User: The target is a CesD/SycD/LcrH family type III secretion chaperone from Stenotrophomonas.

Target sequence: MVEALLESLRSGVTLRELKGVDDTTMEAVYAYAHQFYVNGQLDEAEKFFRFLYMFDFHNGDYVFGLASVYQLKKDYQKAIDLYAVAYALVRQDERPLFHAGQCHLALGRRGMARGCFEDVLSRCRDEEMADRARTYLELIAEGAPKDAFDSTAAE

Starting minibinder: MDFSKYEGMSREELKEAFKDMSVSDAFELLKKYYGMNPSEIIDFIFEVQYEEDPELVKKFYGIR

Folding the sequences together gives this model.
Amino acid sequence: MVEALLESLRSGVTLRELKGVDDTTMEAVYAYAHQFYVNGQLDEAEKFFRFLYMFDFHNGDYVFGLASVYQLKKDYQKAIDLYAVAYALVRQDERPLFHAGQCHLALGRRGMARGCFEDVLSRCRDEEMADRARTYLELIAEGAPKDAFDSTAAE
Amino acid sequence: MDFSKYEGMSREELKEAFKDMSVSDAFELLKKYYGMNPSEIIDFIFEVQYEEDPELVKKFYGIR
């Protein structure tokens, strides 16, 4: 079982293909996951995003959603690990990198956060995200205390 | 679809039947015939997947 699944993952076959989960079902589960997330029902959102990720681990939106849930639950290391997966899956999307930077700041890892935000600026086409990354970089350069970042993130 | 052949099944019998059914058909059966909400359906399907392949479920639940 495990070896067959690993071979399927290497070949690109997802569990949703093996177990028969159609687009309508995946879309419905995603809509519920998003609704729970927006409503602040983070344990439910986590459960639904875990379903999506387990059945279709190739979809960067699913793992990004799961990472976002962990960030809101303040499980920053789990969020960072999952944002790294999301970033690897969708190279043109800088959102996971930006949010990983925020998580590093929450853990007090200013050097790692600076690296994330600098990389966002070098690649990002979203002007609003770039402006936010610059703000974080300025606060890091000024030696701002940790609570200054919390106020900026809460925005 | 005709869900009458699943009538009267225990939870354990239903879990065994779901191993031969597509996950989308399982969703439809549980929602329309058993009146489960989406969260209950997700729990049931995770339970089935855990019994079939516990190491797979642990892998995706235990990301650290």

Expert: All structures and outcomes here are computed predictions, and real binding may differ.

User: What does F46M+E52L do to the binder?

Expert: Predicted binding is improved, and this candidate becomes the template. In helix 3, M46 keeps the phenylalanine's contacts with target F51 and M54 but loses K47 and R50, while L52 gives up a salt bridge to target K19. These losses do not explain the gain.

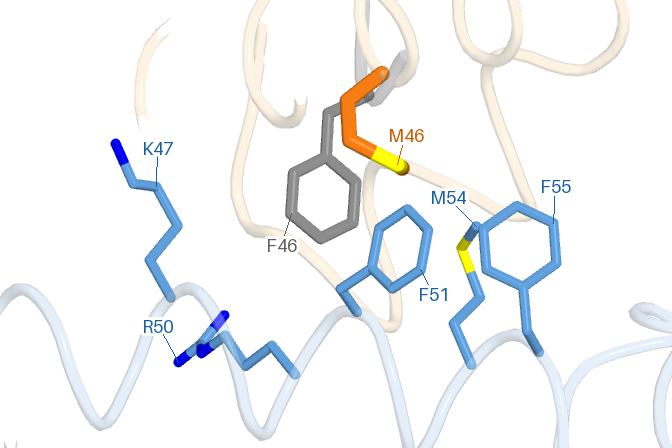
F46M beside target K47, R50, F51 and M54, with the old side chain gray, the new one orange and target residues blue. Throughout, dashed lines are the polar contacts of just the one model drawn; the description keeps to bonds found in a majority of the models.

User: How about S24E+D43N+F60L?

Expert: Predicted binding is sharply reduced, with no reliable pose. In the template, helix 2's S24 hydrogen-bonds to target G20, D22 and T25, D43 pairs with target K47, and helix 4's F60 rests on target L5, Y53 and M54. Disturbing any of them could be responsible.

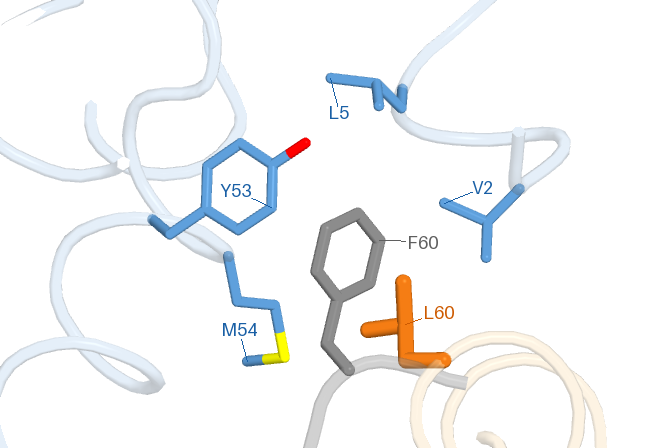
F60L overlaid on the template's pose, near target L5, Y53 and M54.

User: And P38F+I42F?

Expert: The pair is computed to be very unfavorable, leaving the placement uncertain. Both sit in helix 3, P38 against target Y32 and F48, and I42 against target V29, K47, F48 and F51. Two added rings may overcrowd this aromatic surface.

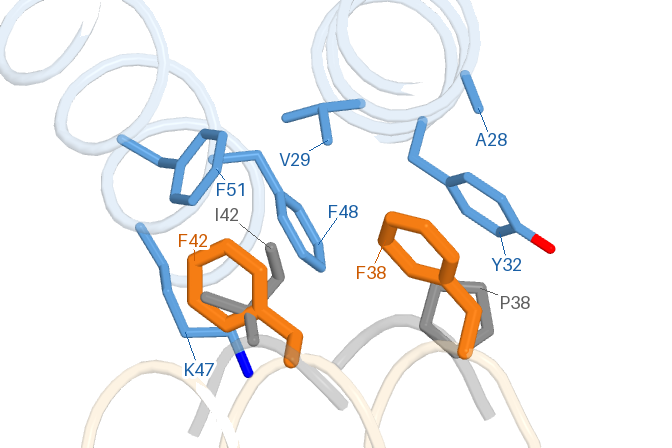
P38F and I42F near target V29, Y32, F48 and F51.

User: What happens with F27I+Q49M+K59R?

Expert: This is expected to be a weaker binder. M49 adds contacts with target L15 and M54, but I27 in helix 2 loses the ring's packing on target T25 and V29, which may outweigh them. R59 finds no lasting partner.

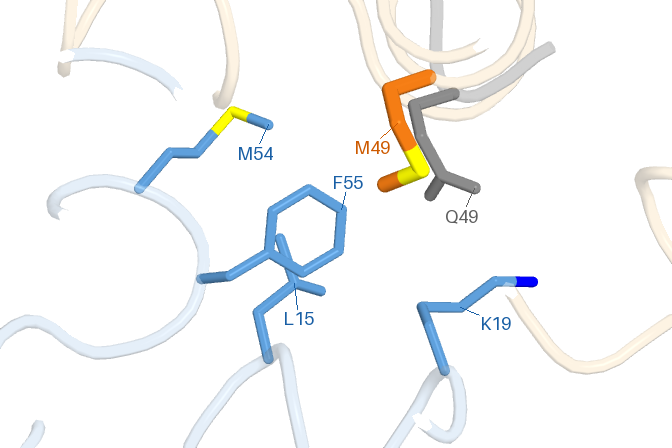
Q49M with target L15, K19, M54 and F55.

User: What about S24E+S39A+I42V+F60L?

Expert: Predicted binding is greatly reduced. E24 puts a negative charge beside target D22, A39 cannot hydrogen-bond to target E44 and K47, and the smaller V42 loses target V29 and K47. The binder shifts, with L60 reaching target L9 and F57 and V23 losing its backbone bonds to target K19 and G20.

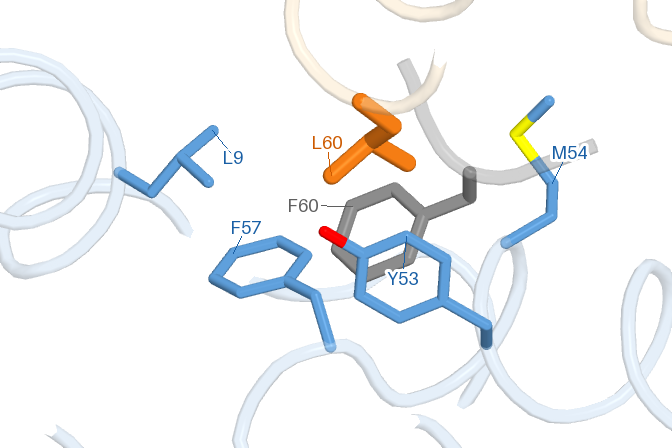
F60L near target L9, Y53, M54 and F57, with the old binder overlaid on the new pose.

User: How does S39W+Q49E+Y61T fare?

Expert: It is predicted to be very harmful. E49 gains a salt bridge to target K19, but W39 forfeits the serine's hydrogen bonds to target E44 and K47. T61 also loses packing on target K47 and a backbone bond to target R50. The losses plausibly dominate.

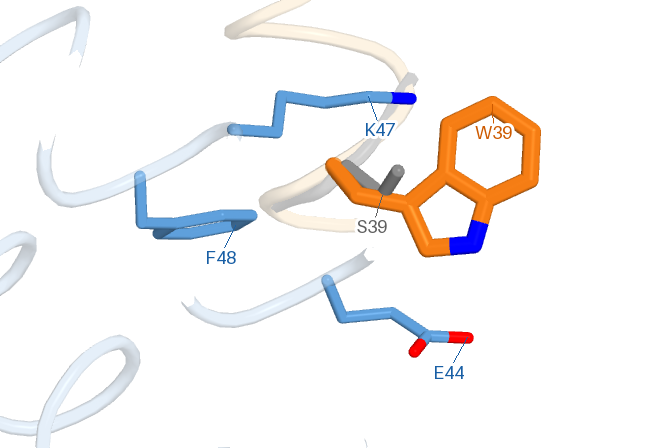
S39W beside target E44, K47 and F48.

User: And P38G+M46I+L52I+F60R?

Expert: A far weaker binder is expected, and no dependable pose emerges. Glycine removes the proline ring that meets target Y32 and F48, and arginine brings charge to F60's largely hydrophobic site. Either could hurt, though the two isoleucines may contribute.

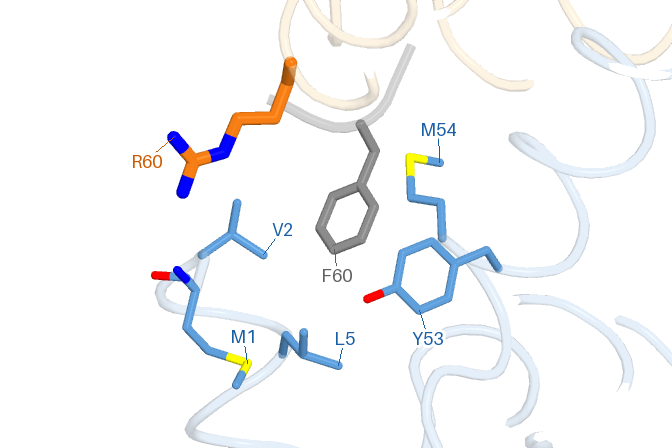
F60R overlaid on the template's pose, near target L5, Y53 and M54.

User: What comes of I42V+L52Q+L56Q+K59H?

Expert: The set is computed to be unfavorable. Q52 gains a hydrogen bond to target K19, but V42 no longer reaches target V29, and polar Q56 in helix 4 loses target V2 and M54. H59 has no stable contact. Thinner hydrophobic packing is a likely cause.

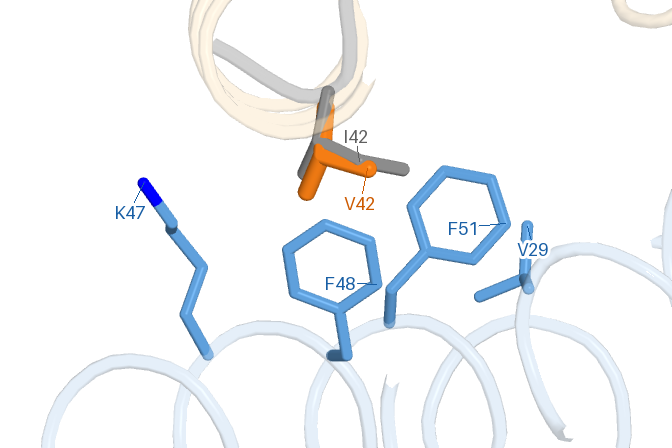
I42V among target V29, K47, F48 and F51.

User: What about F18Y+M46F+K59F+Y61M?

Expert: Predicted binding is improved, making this the template. Y18 in helix 1 now packs on target K19 and makes a backbone hydrogen bond to it. The restored F46 regains target R50, and F59 meets target L5, a better chemical match than lysine offers. M61 keeps its backbone bond to target R50. The added packing may help, but no mutation can be credited alone.

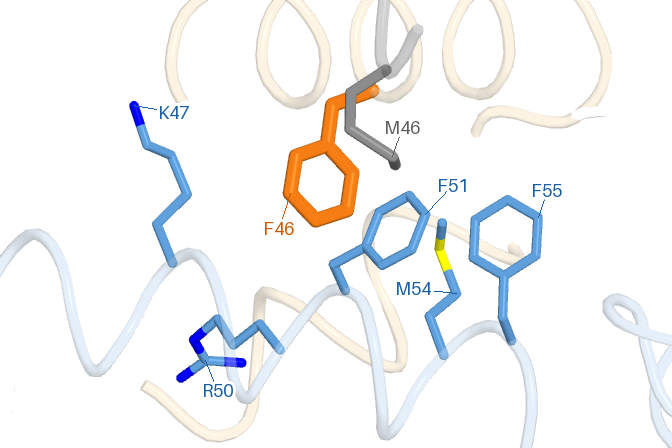
M46F with target R50, F51 and M54.

User: And Y18R+K19E+D43P in the binder?

Expert: These are predicted to be strongly harmful, and the pose becomes unreliable. Arginine replaces the tyrosine lying against target K19, risking repulsion, while the binder's own K19 had little contact to lose. P43 removes the salt bridge to target K47 and may distort helix 3.

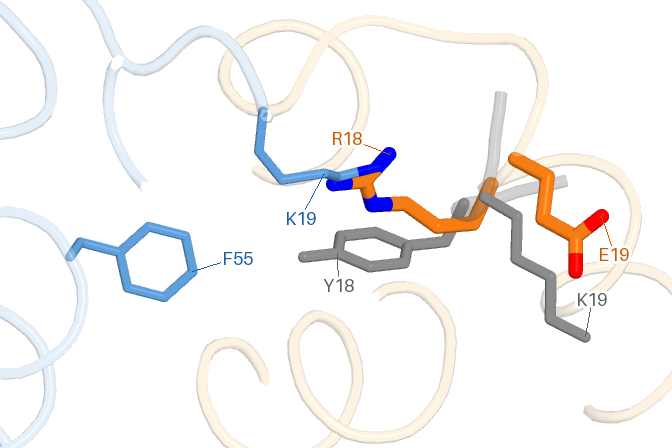
Binder Y18R and K19E overlaid on the template's pose, near target K19 and F55.

User: How does S24V+I42L+F46L do?

Expert: Predicted binding is reduced by a wide margin. V24 loses the serine's hydrogen bonds to target G20, D22 and T25, and neighboring V23 loses its bond to target G20. L42 and L46 stay on target F51 but miss K47 and R50, respectively. Loosening the polar anchor probably matters.

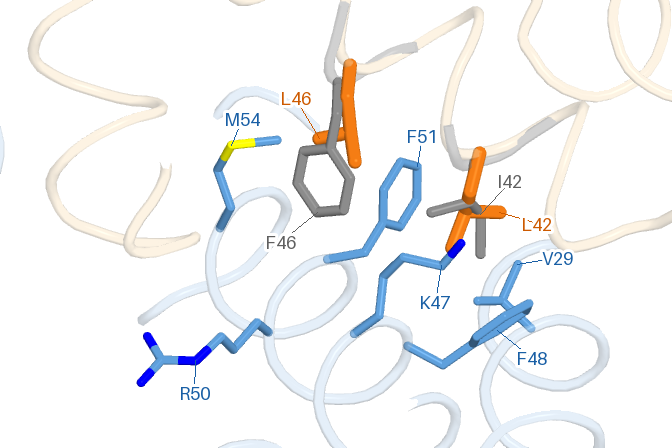
I42L and F46L near target K47, F48, R50, F51 and M54.

User: What about S39D+D53N?

Expert: This candidate is expected to bind more weakly. D39 forms a salt bridge with target K47 but loses the serine's hydrogen bonds, and an acid may be a poor neighbor for target E44. N53, in a loop, only grazes target M1 and L5.

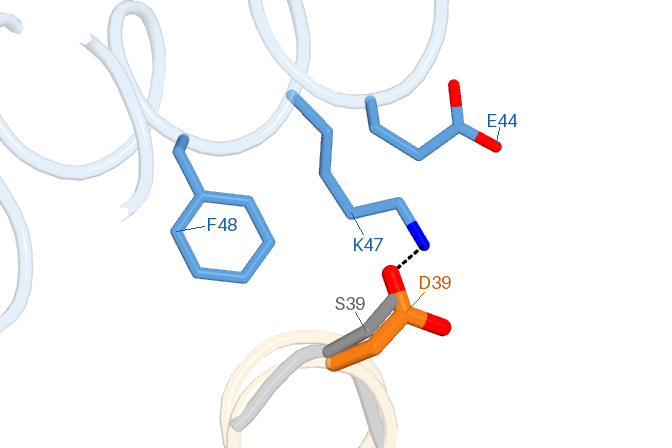
S39D beside target E44, K47 and F48.

User: And V23T+N37T+F46L+R64N?

Expert: Predicted binding is essentially unchanged, so the template stays. T23, shaped much like valine, keeps the backbone bonds and the packing on target K19, V21 and F55, adding a hydrogen bond to the target K19 backbone. Loop positions 37 and 64 remain without steady contacts. L46 loses target R50 but holds F51 and M54, suggesting it was not the main problem alongside S24V.

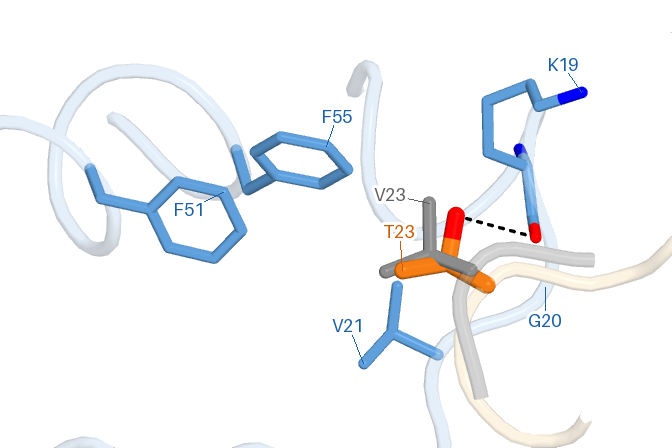
V23T with target K19, G20, V21 and F55.

User: What does F46Q+L56F+F60Y do?

Expert: It is computed to be unfavorable. F56 gains packing on target L5, L15 and M54, but Q46 sets a polar group against target F51 and M54. Y60 loses target M54 and the backbone bond to target R50. Added polarity at these hydrophobic sites may be the cost.

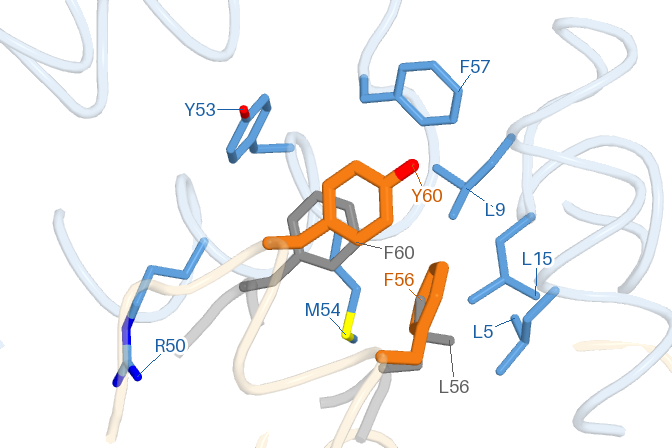
L56F and F60Y near target L5, L15, Y53, M54 and F57.

User: How about I45L+E55D+F59Y+F60M?

Expert: Predicted binding is much reduced. L45 in helix 3 loses target F55, while D55 and Y59 lose target M1 and L5, respectively. M60 gives up target Y53 and the bond to target R50. Together these seem to loosen helix 4's hold.

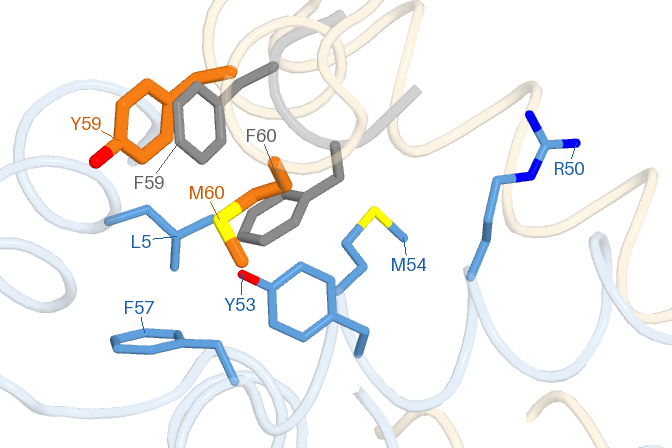
F59Y and F60M near target L5, R50, Y53, M54 and F57.

User: And A26M+Q49E+R64N?

Expert: The combination is predicted to be helpful and becomes the template. E49 keeps its packing on target M54 and adds a salt bridge to target K19, although Y18 loses its hold on that lysine. M26 and N64 make no steady contacts, so the bridge is the likeliest cause, even though it did not rescue the candidate carrying S39W and Y61T.

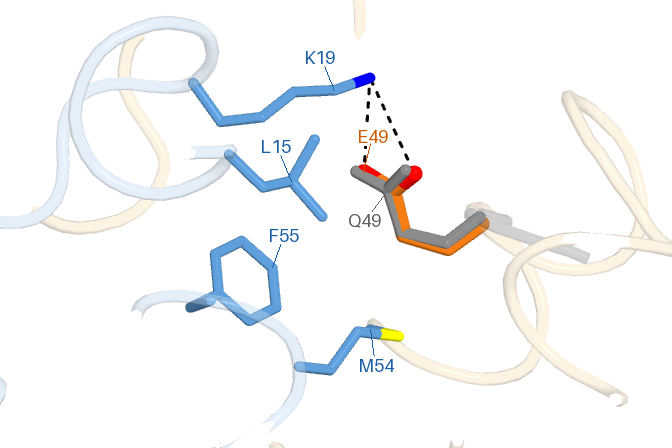
Q49E beside target K19, M54 and F55.

User: What happens with V23I+S39A+I42K?

Expert: This is expected to be a much weaker binder, with no trustworthy pose. K42 would place a positive charge against target F48 and F51, close to K47. A39 removes the hydroxyl that bonds to target E44 and K47, and I23 adds bulk by target V21 and F55. Their separate effects are unknown.

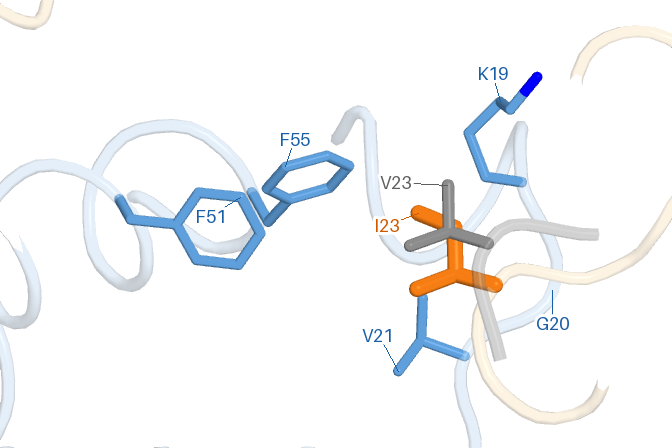
V23I near target K19, G20, V21 and F55.

User: And Y18W+L56N+F59S?

Expert: Predicted binding is markedly reduced. N56 loses the leucine's packing on target L5, consistent with a hydrophobic preference there. W18 only brushes target K19, and S59 skims target M1 and A4, but their predecessors had little contact either, so the size of the drop is not fully explained.

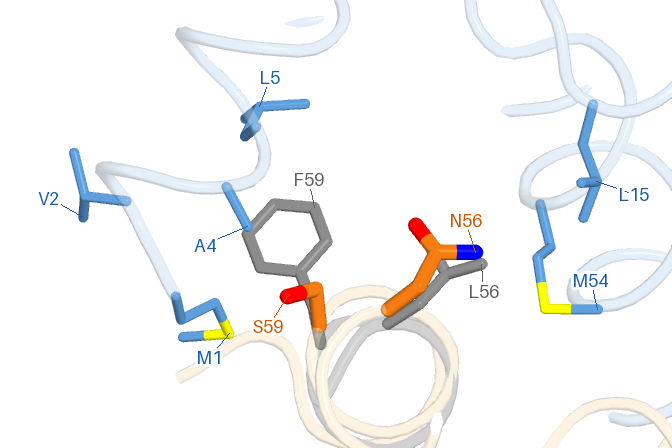
L56N and F59S near target M1, A4, L5 and L15.

User: Which design is best overall, and what does this target want?

Expert: The best carries F18Y+A26M+Q49E+E52L+K59F+Y61M+R64N. Its modelled interface is confident, and it is expected to be a far stronger binder than the start.

Final sequence: MDFSKYEGMSREELKEAYKDMSVSDMFELLKKYYGMNPSEIIDFIFEVEYELDPELVKFFMGIN

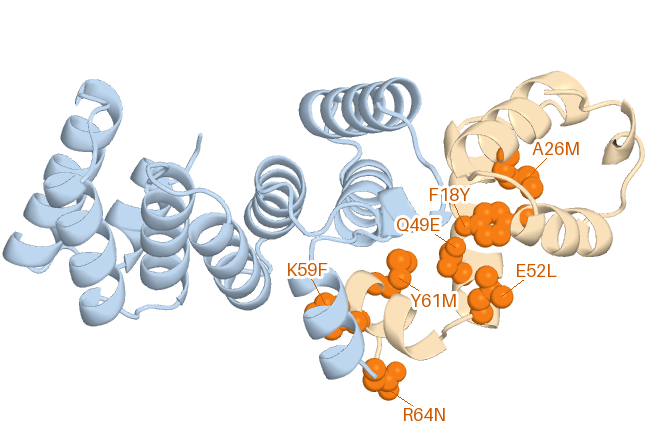
The final complex, with the target pale blue, the binder pale orange and side chains that differ from the start as orange spheres.

The predictions favor a hydrophobic center: binder F27, P38, I42, I45 and F46 covering target V29, Y32, F48, F51, M54 and F55. Position 46 appears to accept methionine or leucine too. Binder L56 and F60 extend the packing to target L5, Y53 and F57, and every candidate that replaces I42 or F60 fares worse.

Around that center, the predictions favor valine or threonine at 23 for packing and backbone bonds at target K19 to V21, serines at 24 and 39 for hydrogen bonds, and acids at 43 and 49 facing target K47 and K19. They disfavor acids beside target D22 or E44, extra bulk at 38 and 42, and polar or charged side chains at the hydrophobic positions 42, 46, 56 and 60. Because mutations come in groups, each single-position preference remains an inference.